# Mutations in a minibinder designed against L-rhamnose mutarotase

Target, L-rhamnose mutarotase from Victivallis: MRNAFLLKLRPGCAEEYRRRHAAIWPDMLRALRNAGVADYTIWLDSRSGTLFAQRIVAAPERLDALRRDPVFQRWQESMAELLEPDPDGCGPSTVPLEELFHLD

Starting binder, 85 residues: GGGEVTEEELEELKRLAAEDIKKFAKLFKRLVREGRLRGAVLEEAARRIREHRVIPMMPYFDIFVERQKERAEEYAREHGLSVEQ

The predicted pose of the binder on its target:
């Protein structure tokens, strides 16, 4: 199942965000694969700072387990300074997206 | 009722902080909006949650708590209450 969402970069953080993902921790890659995440792509609209993330997810419950994985949590904490926080919640600003069309 | 947060509600907040951060934020905000979590009570709840939970989302937790303190102070001013409890 395809899953997509938006995030928002803080101003001036695009290069550092790119650099950290280019050097993504091997343990973080393993955690993603073990959770059944595949085809994970992150796009940036540089004018707005909006990040568009898309991935294939094997099962929703495995994402729940990923959210509790200590490696994932440390990665999320390390990236927090680059992302806009949710003004109304406890986490990064996140907008889930609805898939309207797909062609294999 | 508008009473102070019960120990049961604090335990639920602690459980949700570890297990479901969206529900955690929702419950925390509701208690603040109802005037039940403010001043010293809010500070103590935040301290106990920090001590209890694994470190996930800690940078966001601190930002979230600061915003809730501001909301609680607004509640107190609107209702003629002390910001200290």

The site on the target combines a helical surface, bearing Gln73, Arg74, Gln76, Glu77 and Ala80, with a loop that includes Pro85, Asp86, Pro87, Asp88, Gly89, Cys90, Gly91 and Pro92. The starting binder meets it through helices 2 and 4. All structures and outcomes here come from a structure prediction model, and binding was never measured.

Every mutation is in the binder. Each mutant is built on and compared with the baseline, the best design up to that point.

## Arg53 to Met

Arg53 lies in a binder loop and has no lasting contact with the target. The Met mutant ranks better and becomes the baseline.

Met53 also stays clear of the target, so direct contact does not explain the gain. Elsewhere, binder Phe24 now meets target Cys90, and binder Ile55 replaces Pro59 against target Glu77. Removing the charge may let the binder settle differently.

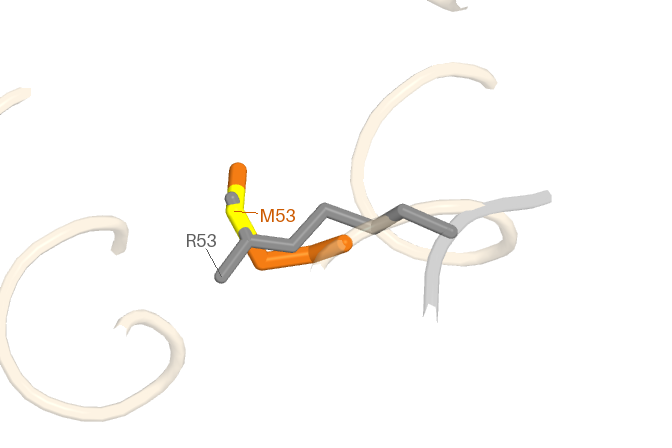
Arg53 to Met, with the old binder laid onto the new pose, the old side chain gray and the new one orange; target residues, blue in the close-ups, are too distant to be drawn. Here and below, any dashes link polar atoms that lie close in one sampled model; the text counts only contacts that most of the models share.

## Ile55 to Leu

Ile55, in helix 4, rests against target Glu77. Leu is superior by the score and is carried forward.

Leu55 lies across target Gln73, Arg74 and Glu77, and binder Pro59 regains Glu77. Leucine branches one carbon farther from the backbone than isoleucine, which probably helps it reach the nonpolar stems of these long polar side chains.

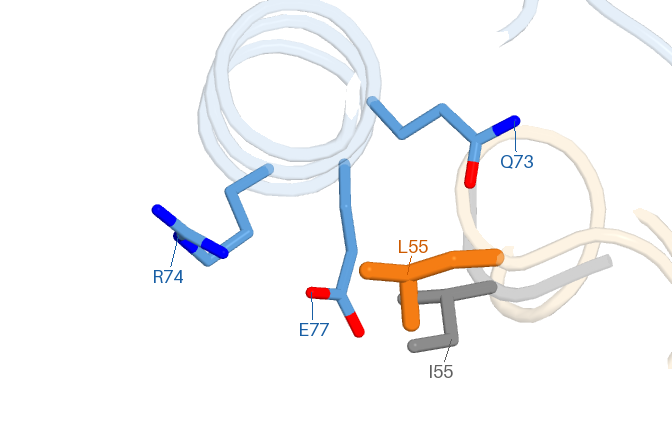
Ile55 to Leu, with target Gln73, Arg74 and Glu77.

## Pro56 to Tyr, Met57 to Tyr and Tyr60 to Phe

All three sit in helix 4. Pro56 touches target Gln73 and Gln76, Met57 touches Pro92, and Tyr60 spans Ala80, Pro85, Cys90, Gly91 and Pro92. The mutant ranks worse and is set aside.

Tyr56 meets target Gln76 and Pro92, Tyr57 meets Gly91, and Phe60 keeps the old contacts except Cys90. Binder Pro59 loses target Glu77. The new rings may crowd the interface, but this mutant cannot apportion the loss.

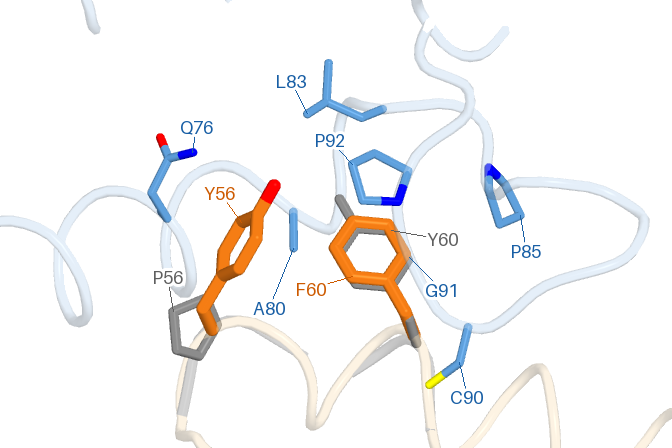
Tyr60 to Phe and Pro56 to Tyr, with target Gln76, Ala80, Pro85, Cys90, Gly91 and Pro92.

## Pro56 to Tyr

Here only Pro56, which lies against target Gln73 and Gln76, is replaced. The result is far inferior by the score.

Tyr56 keeps both partners and adds target Glu77, but binder Leu55 loses target Arg74 and binder Met57 loses target Pro92. The large ring probably displaces its neighbors. The preceding mutant fares less badly, so its other mutations may partly offset this one.

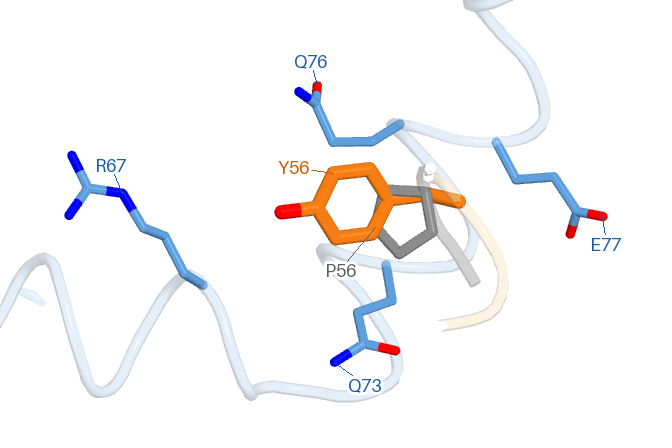
Pro56 to Tyr, with target Arg67, Gln73, Gln76 and Glu77.

## Val54 to Leu and Met57 to Tyr

Val54, in the loop before helix 4, makes no persistent target contact, while Met57 touches target Pro92. Together the mutations rank better, and both enter the baseline.

Leu54 grazes target Gln73, and Tyr57 lies against Gly91. Glycine leaves the backbone exposed, which could suit a flat aromatic ring, though either mutation may account for the gain.

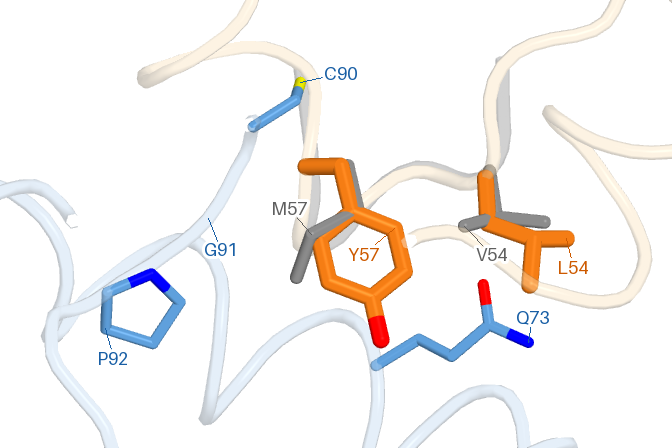
Met57 to Tyr and Val54 to Leu, with target Gln73, Cys90, Gly91 and Pro92.

## Glu19 to Ser, Phe24 to Leu and Leu55 to Ile

Glu19, in helix 1, brushes target Arg68. Phe24, in helix 2, rests on Cys90, and Leu55 covers Gln73, Arg74 and Glu77. This combination ranks far worse.

Ser19 leaves the target, and Leu24 only skims Cys90. Ile55 keeps Glu77 and forms a backbone hydrogen bond to Gln73, but misses Arg74. Binder Ala25 and Pro59 lose target Gly89 and Glu77, respectively, while binder Leu54 gains target Arg67 and binder Ile63 gains target Pro85. Thinner packing on both the helix and the loop is a plausible cause.

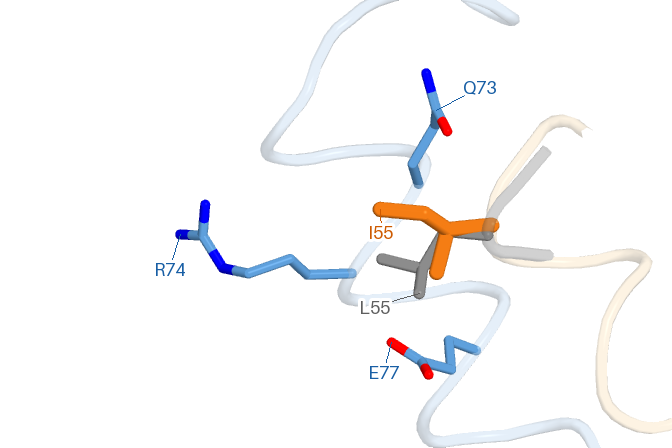
Leu55 to Ile, with target Gln73, Arg74 and Glu77.

## Pro59 to Leu

Pro59, in helix 4, fits against target Glu77 and Ala80. With Leu there, the design is far inferior by the score.

The model cannot place this mutant reliably, so its contacts are unknown. Leucine may be too large for the space, or proline's rigid ring may help shape this part of the binder.

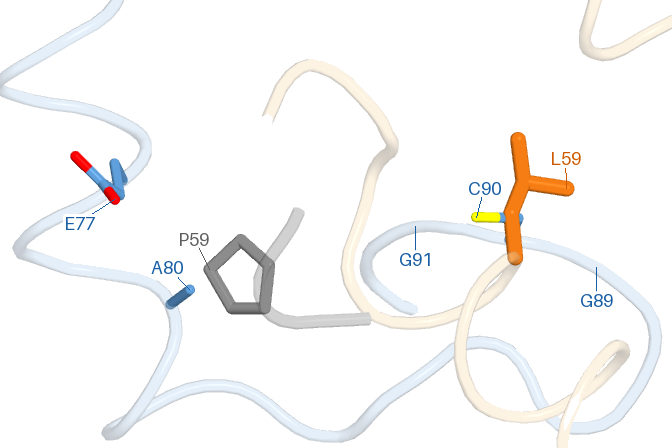
Pro59 to Leu, with the mutant laid onto the baseline pose near target Glu77, Ala80 and Gly89 to Gly91.

## Pro56 to Asn

Pro56 again starts against target Gln73 and Gln76. The Asn mutant ranks about level with the baseline, which is retained.

Asn56 keeps both partners, and binder Leu55 adds a backbone hydrogen bond to target Gln73. Taken with the tyrosine result, this suggests that modest size matters more here than the proline ring itself.

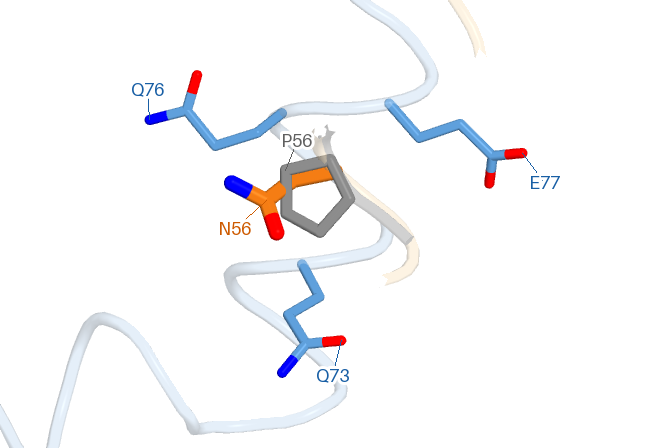
Pro56 to Asn, with target Gln73, Gln76 and Glu77.

## Val83 to Glu

Val83 sits in a loop near the binder's C-terminus and does not engage the target. Glu leaves the ranking essentially unchanged and is not adopted.

Glu83 makes no contact either, which probably explains the tolerance. Binder Ala18 gains a backbone hydrogen bond to target Arg68, and binder Ile63 meets target Pro85, without evident benefit.

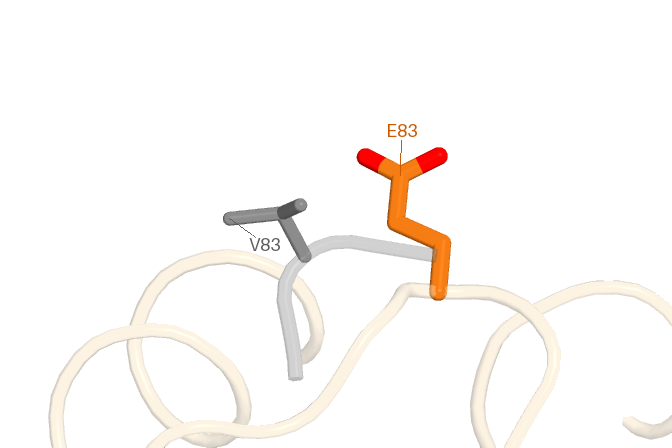
Val83 to Glu, with the old binder laid onto the new pose and no target residue near enough to draw.

## Met53 to Gln

In the current baseline, Met53 has come to rest against target Cys90. Replacing it with Gln gives a design that ranks far worse.

Gln53 does not hold that contact. Binder Ala25 loses target Gly89 and binder Leu55 loses target Arg74 and Glu77, although binder Ile63 gains target Pro85. Gln is similar to Met in length, so polarity is the likely problem, consistent with Met also outranking Arg here.

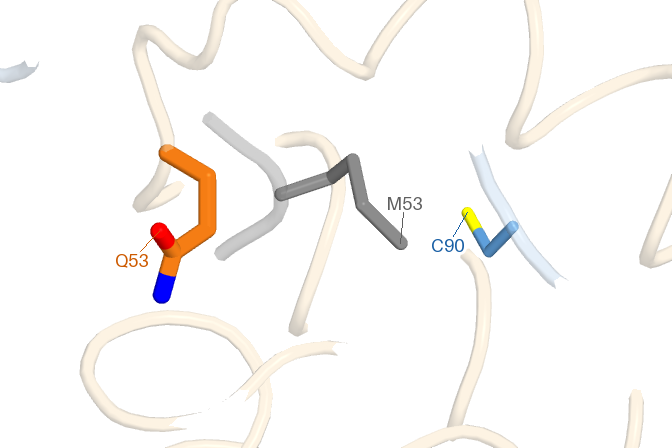
Met53 to Gln, with target Cys90.

## Ile21 to Tyr, Tyr57 to Ala and Tyr60 to Asn

Ile21, in helix 2, touches target Cys90, Tyr57 touches Gly91, and Tyr60 bridges Ala80 and the target loop. By the score, the mutant is far inferior.

No trustworthy binding arrangement emerges. Removing two aromatic rings while adding bulk beside target Cys90 could disrupt the fit in several ways, and the effects cannot be separated.

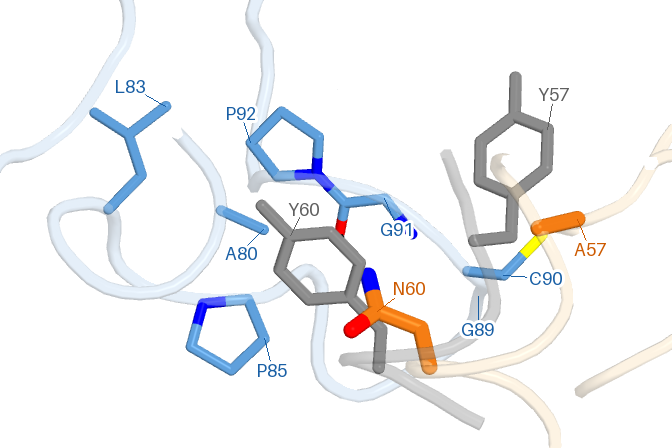
Tyr60 to Asn and Tyr57 to Ala, with target Ala80, Leu83, Pro85 and Gly89 to Pro92.

## Tyr60 to Gly

Tyr60 contacts target Ala80, Pro85, Cys90, Gly91 and Pro92. Changed alone to Gly, it yields a mutant that ranks far worse.

The binder's placement becomes uncertain. The ring probably anchors the interface by filling the nonpolar space between the target's helix and loop, and glycine may also destabilize helix 4.

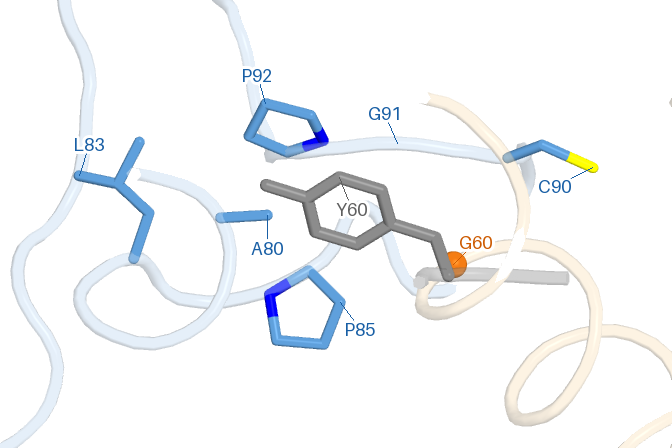
Tyr60 to Gly, with target Ala80, Leu83, Pro85, Cys90, Gly91 and Pro92.

## Leu55 to Ala and Phe64 to Leu

Leu55 covers target Gln73, Arg74 and Glu77, while Phe64, farther along helix 4, covers Gly89 and Cys90. The pair is inferior by the score.

Ala55 only brushes Gln73 and Glu77, and Leu64 has just a light touch on Gly89 and Cys90. Binder Pro59 loses target Glu77, while binder Ile63 gains target Pro85. Both replacements appear too small, though their shares of the loss are unknown.

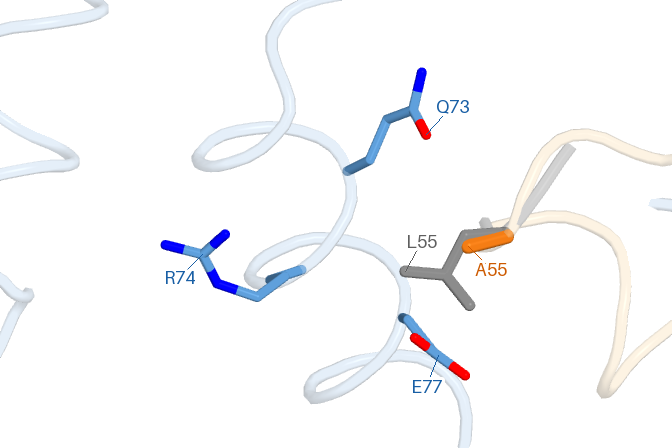
Leu55 to Ala, with target Gln73, Arg74 and Glu77.

## Tyr60 to His and Phe64 to Ile

Tyr60 reaches from target Ala80 to Pro85 and Cys90 to Pro92, and Phe64 lies over Gly89 and Cys90. This mutant ranks far worse.

The model finds no dependable pose. Histidine is smaller and more polar than tyrosine, and isoleucine lacks the flat face of phenylalanine, so either could spoil the packing against the target loop.

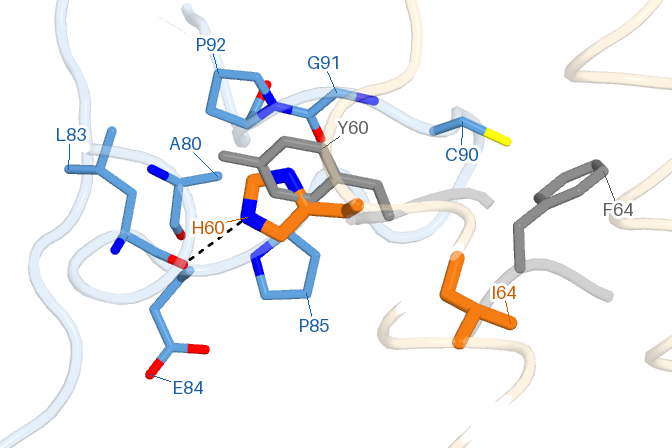
Tyr60 to His and Phe64 to Ile, with target Ala80, Leu83 to Pro85 and Cys90 to Pro92.

## Met58 to Lys, Phe61 to Leu and Ser82 to Glu

In helix 4, Phe61 touches target Cys90 and Met58 has no stable target partner. Ser82, in the C-terminal loop, has none either. The mutant is superior by the score, and all three mutations join the baseline.

Leu61 keeps Cys90, while Lys58 and Glu82 stay off the target. The contacts do not explain the gain. Charged residues may suit the binder's surface, or leucine may fit more easily, but none is tested alone.

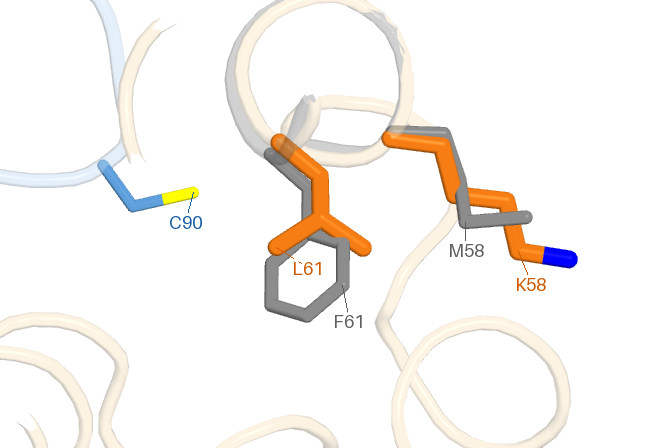
Phe61 to Leu and Met58 to Lys, with target Cys90.

## Ile21 to Leu and Leu55 to Ile

Ile21 rests against target Cys90, and Leu55 against Gln73, Arg74 and Glu77. Exchanging these isomers produces a design that ranks far worse.

Leu21 keeps Cys90. Ile55 retains Gln73 and Glu77 and adds a backbone hydrogen bond to Gln73, but again misses Arg74. Binder Met53 loses target Cys90, and binder Pro59 loses target Glu77. The earlier direct comparison of Ile and Leu implicates position 55, although Leu21 may contribute.

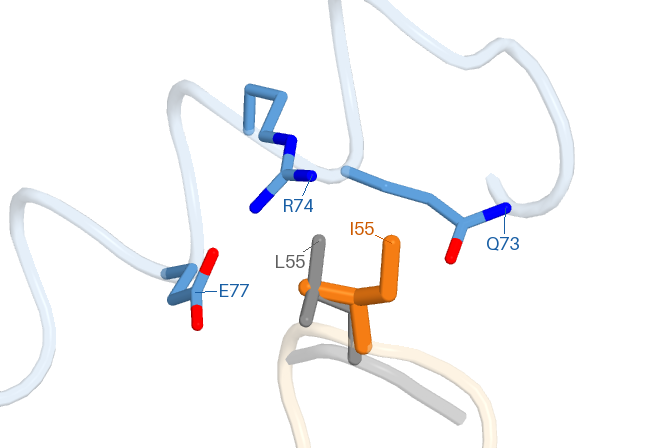
Leu55 to Ile, with target Gln73, Arg74 and Glu77.

## Ala25 to Leu

Ala25, in helix 2, sits against target Gly89. The Leu mutant ranks worse, and the baseline stands.

Leu25 reaches both Gly89 and Cys90, but binder Ile21 and Phe24 lose target Cys90, and binder Leu55 loses target Arg74. The longer side chain probably props helix 2 away from the loop.

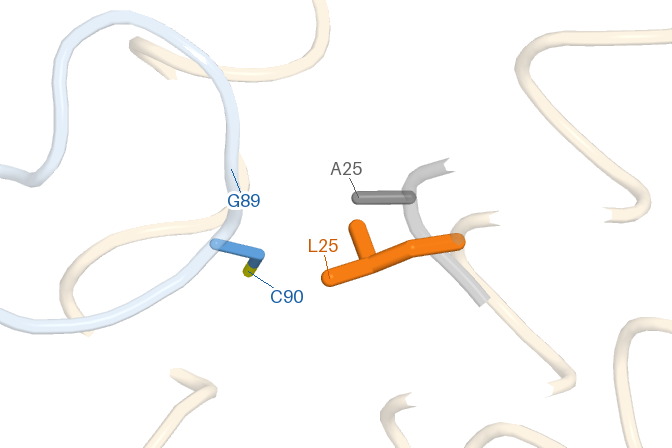
Ala25 to Leu, with target Gly89 and Cys90.

## The resulting design

The best design carries Arg53 to Met, Val54 to Leu, Ile55 to Leu, Met57 to Tyr, Met58 to Lys, Phe61 to Leu and Ser82 to Glu. It ranks far better than the starting binder, and its interface is predicted with confidence.

Final sequence: GGGEVTEEELEELKRLAAEDIKKFAKLFKRLVREGRLRGAVLEEAARRIREHMLLPYKPYLDIFVERQKERAEEYAREHGLEVEQ

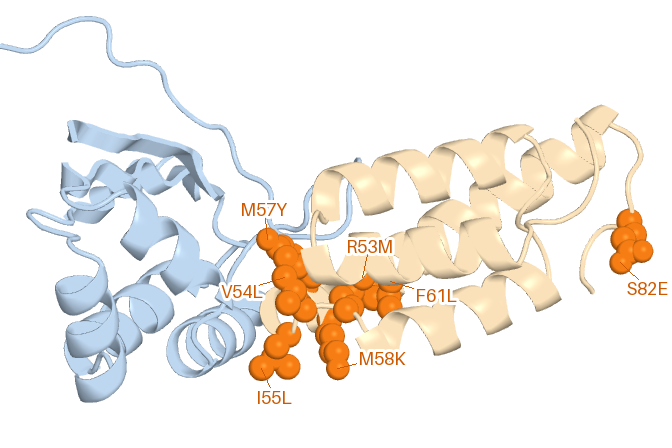
The final complex, with the target pale blue, the binder pale orange and side chains that differ from the start as orange spheres.

## What the predictions favor

The predictions favor a nonpolar enclosure around target Cys90, formed by binder Ile21, Phe24, Met53, Tyr60, Leu61 and Phe64. Position 60 appears to need a large aromatic side chain, and no mutant replacing its tyrosine matches the baseline. Met is preferred to Arg or Gln at 53. Phe at 24 and 64 and Tyr at 57 are supported only by combined mutations.

Against the target helix, the model favors Leu at binder position 55, reaching target Gln73, Arg74 and Glu77, with a compact Pro or Asn at 56 and Pro at 59. Hydrogen bonds border this packing, from binder Lys29 to the backbone of target Asp88, from binder Arg67 to the backbone of target Asp86 and Pro87, and from binder Ala18 to target Arg68. Their importance is untested.

The changes to avoid are added bulk at binder positions 25, 56 and 59, a polar side chain at 53, isoleucine at 55, and loss of the ring at 60. An extra contact is not expected to help when it displaces neighboring residues from the target.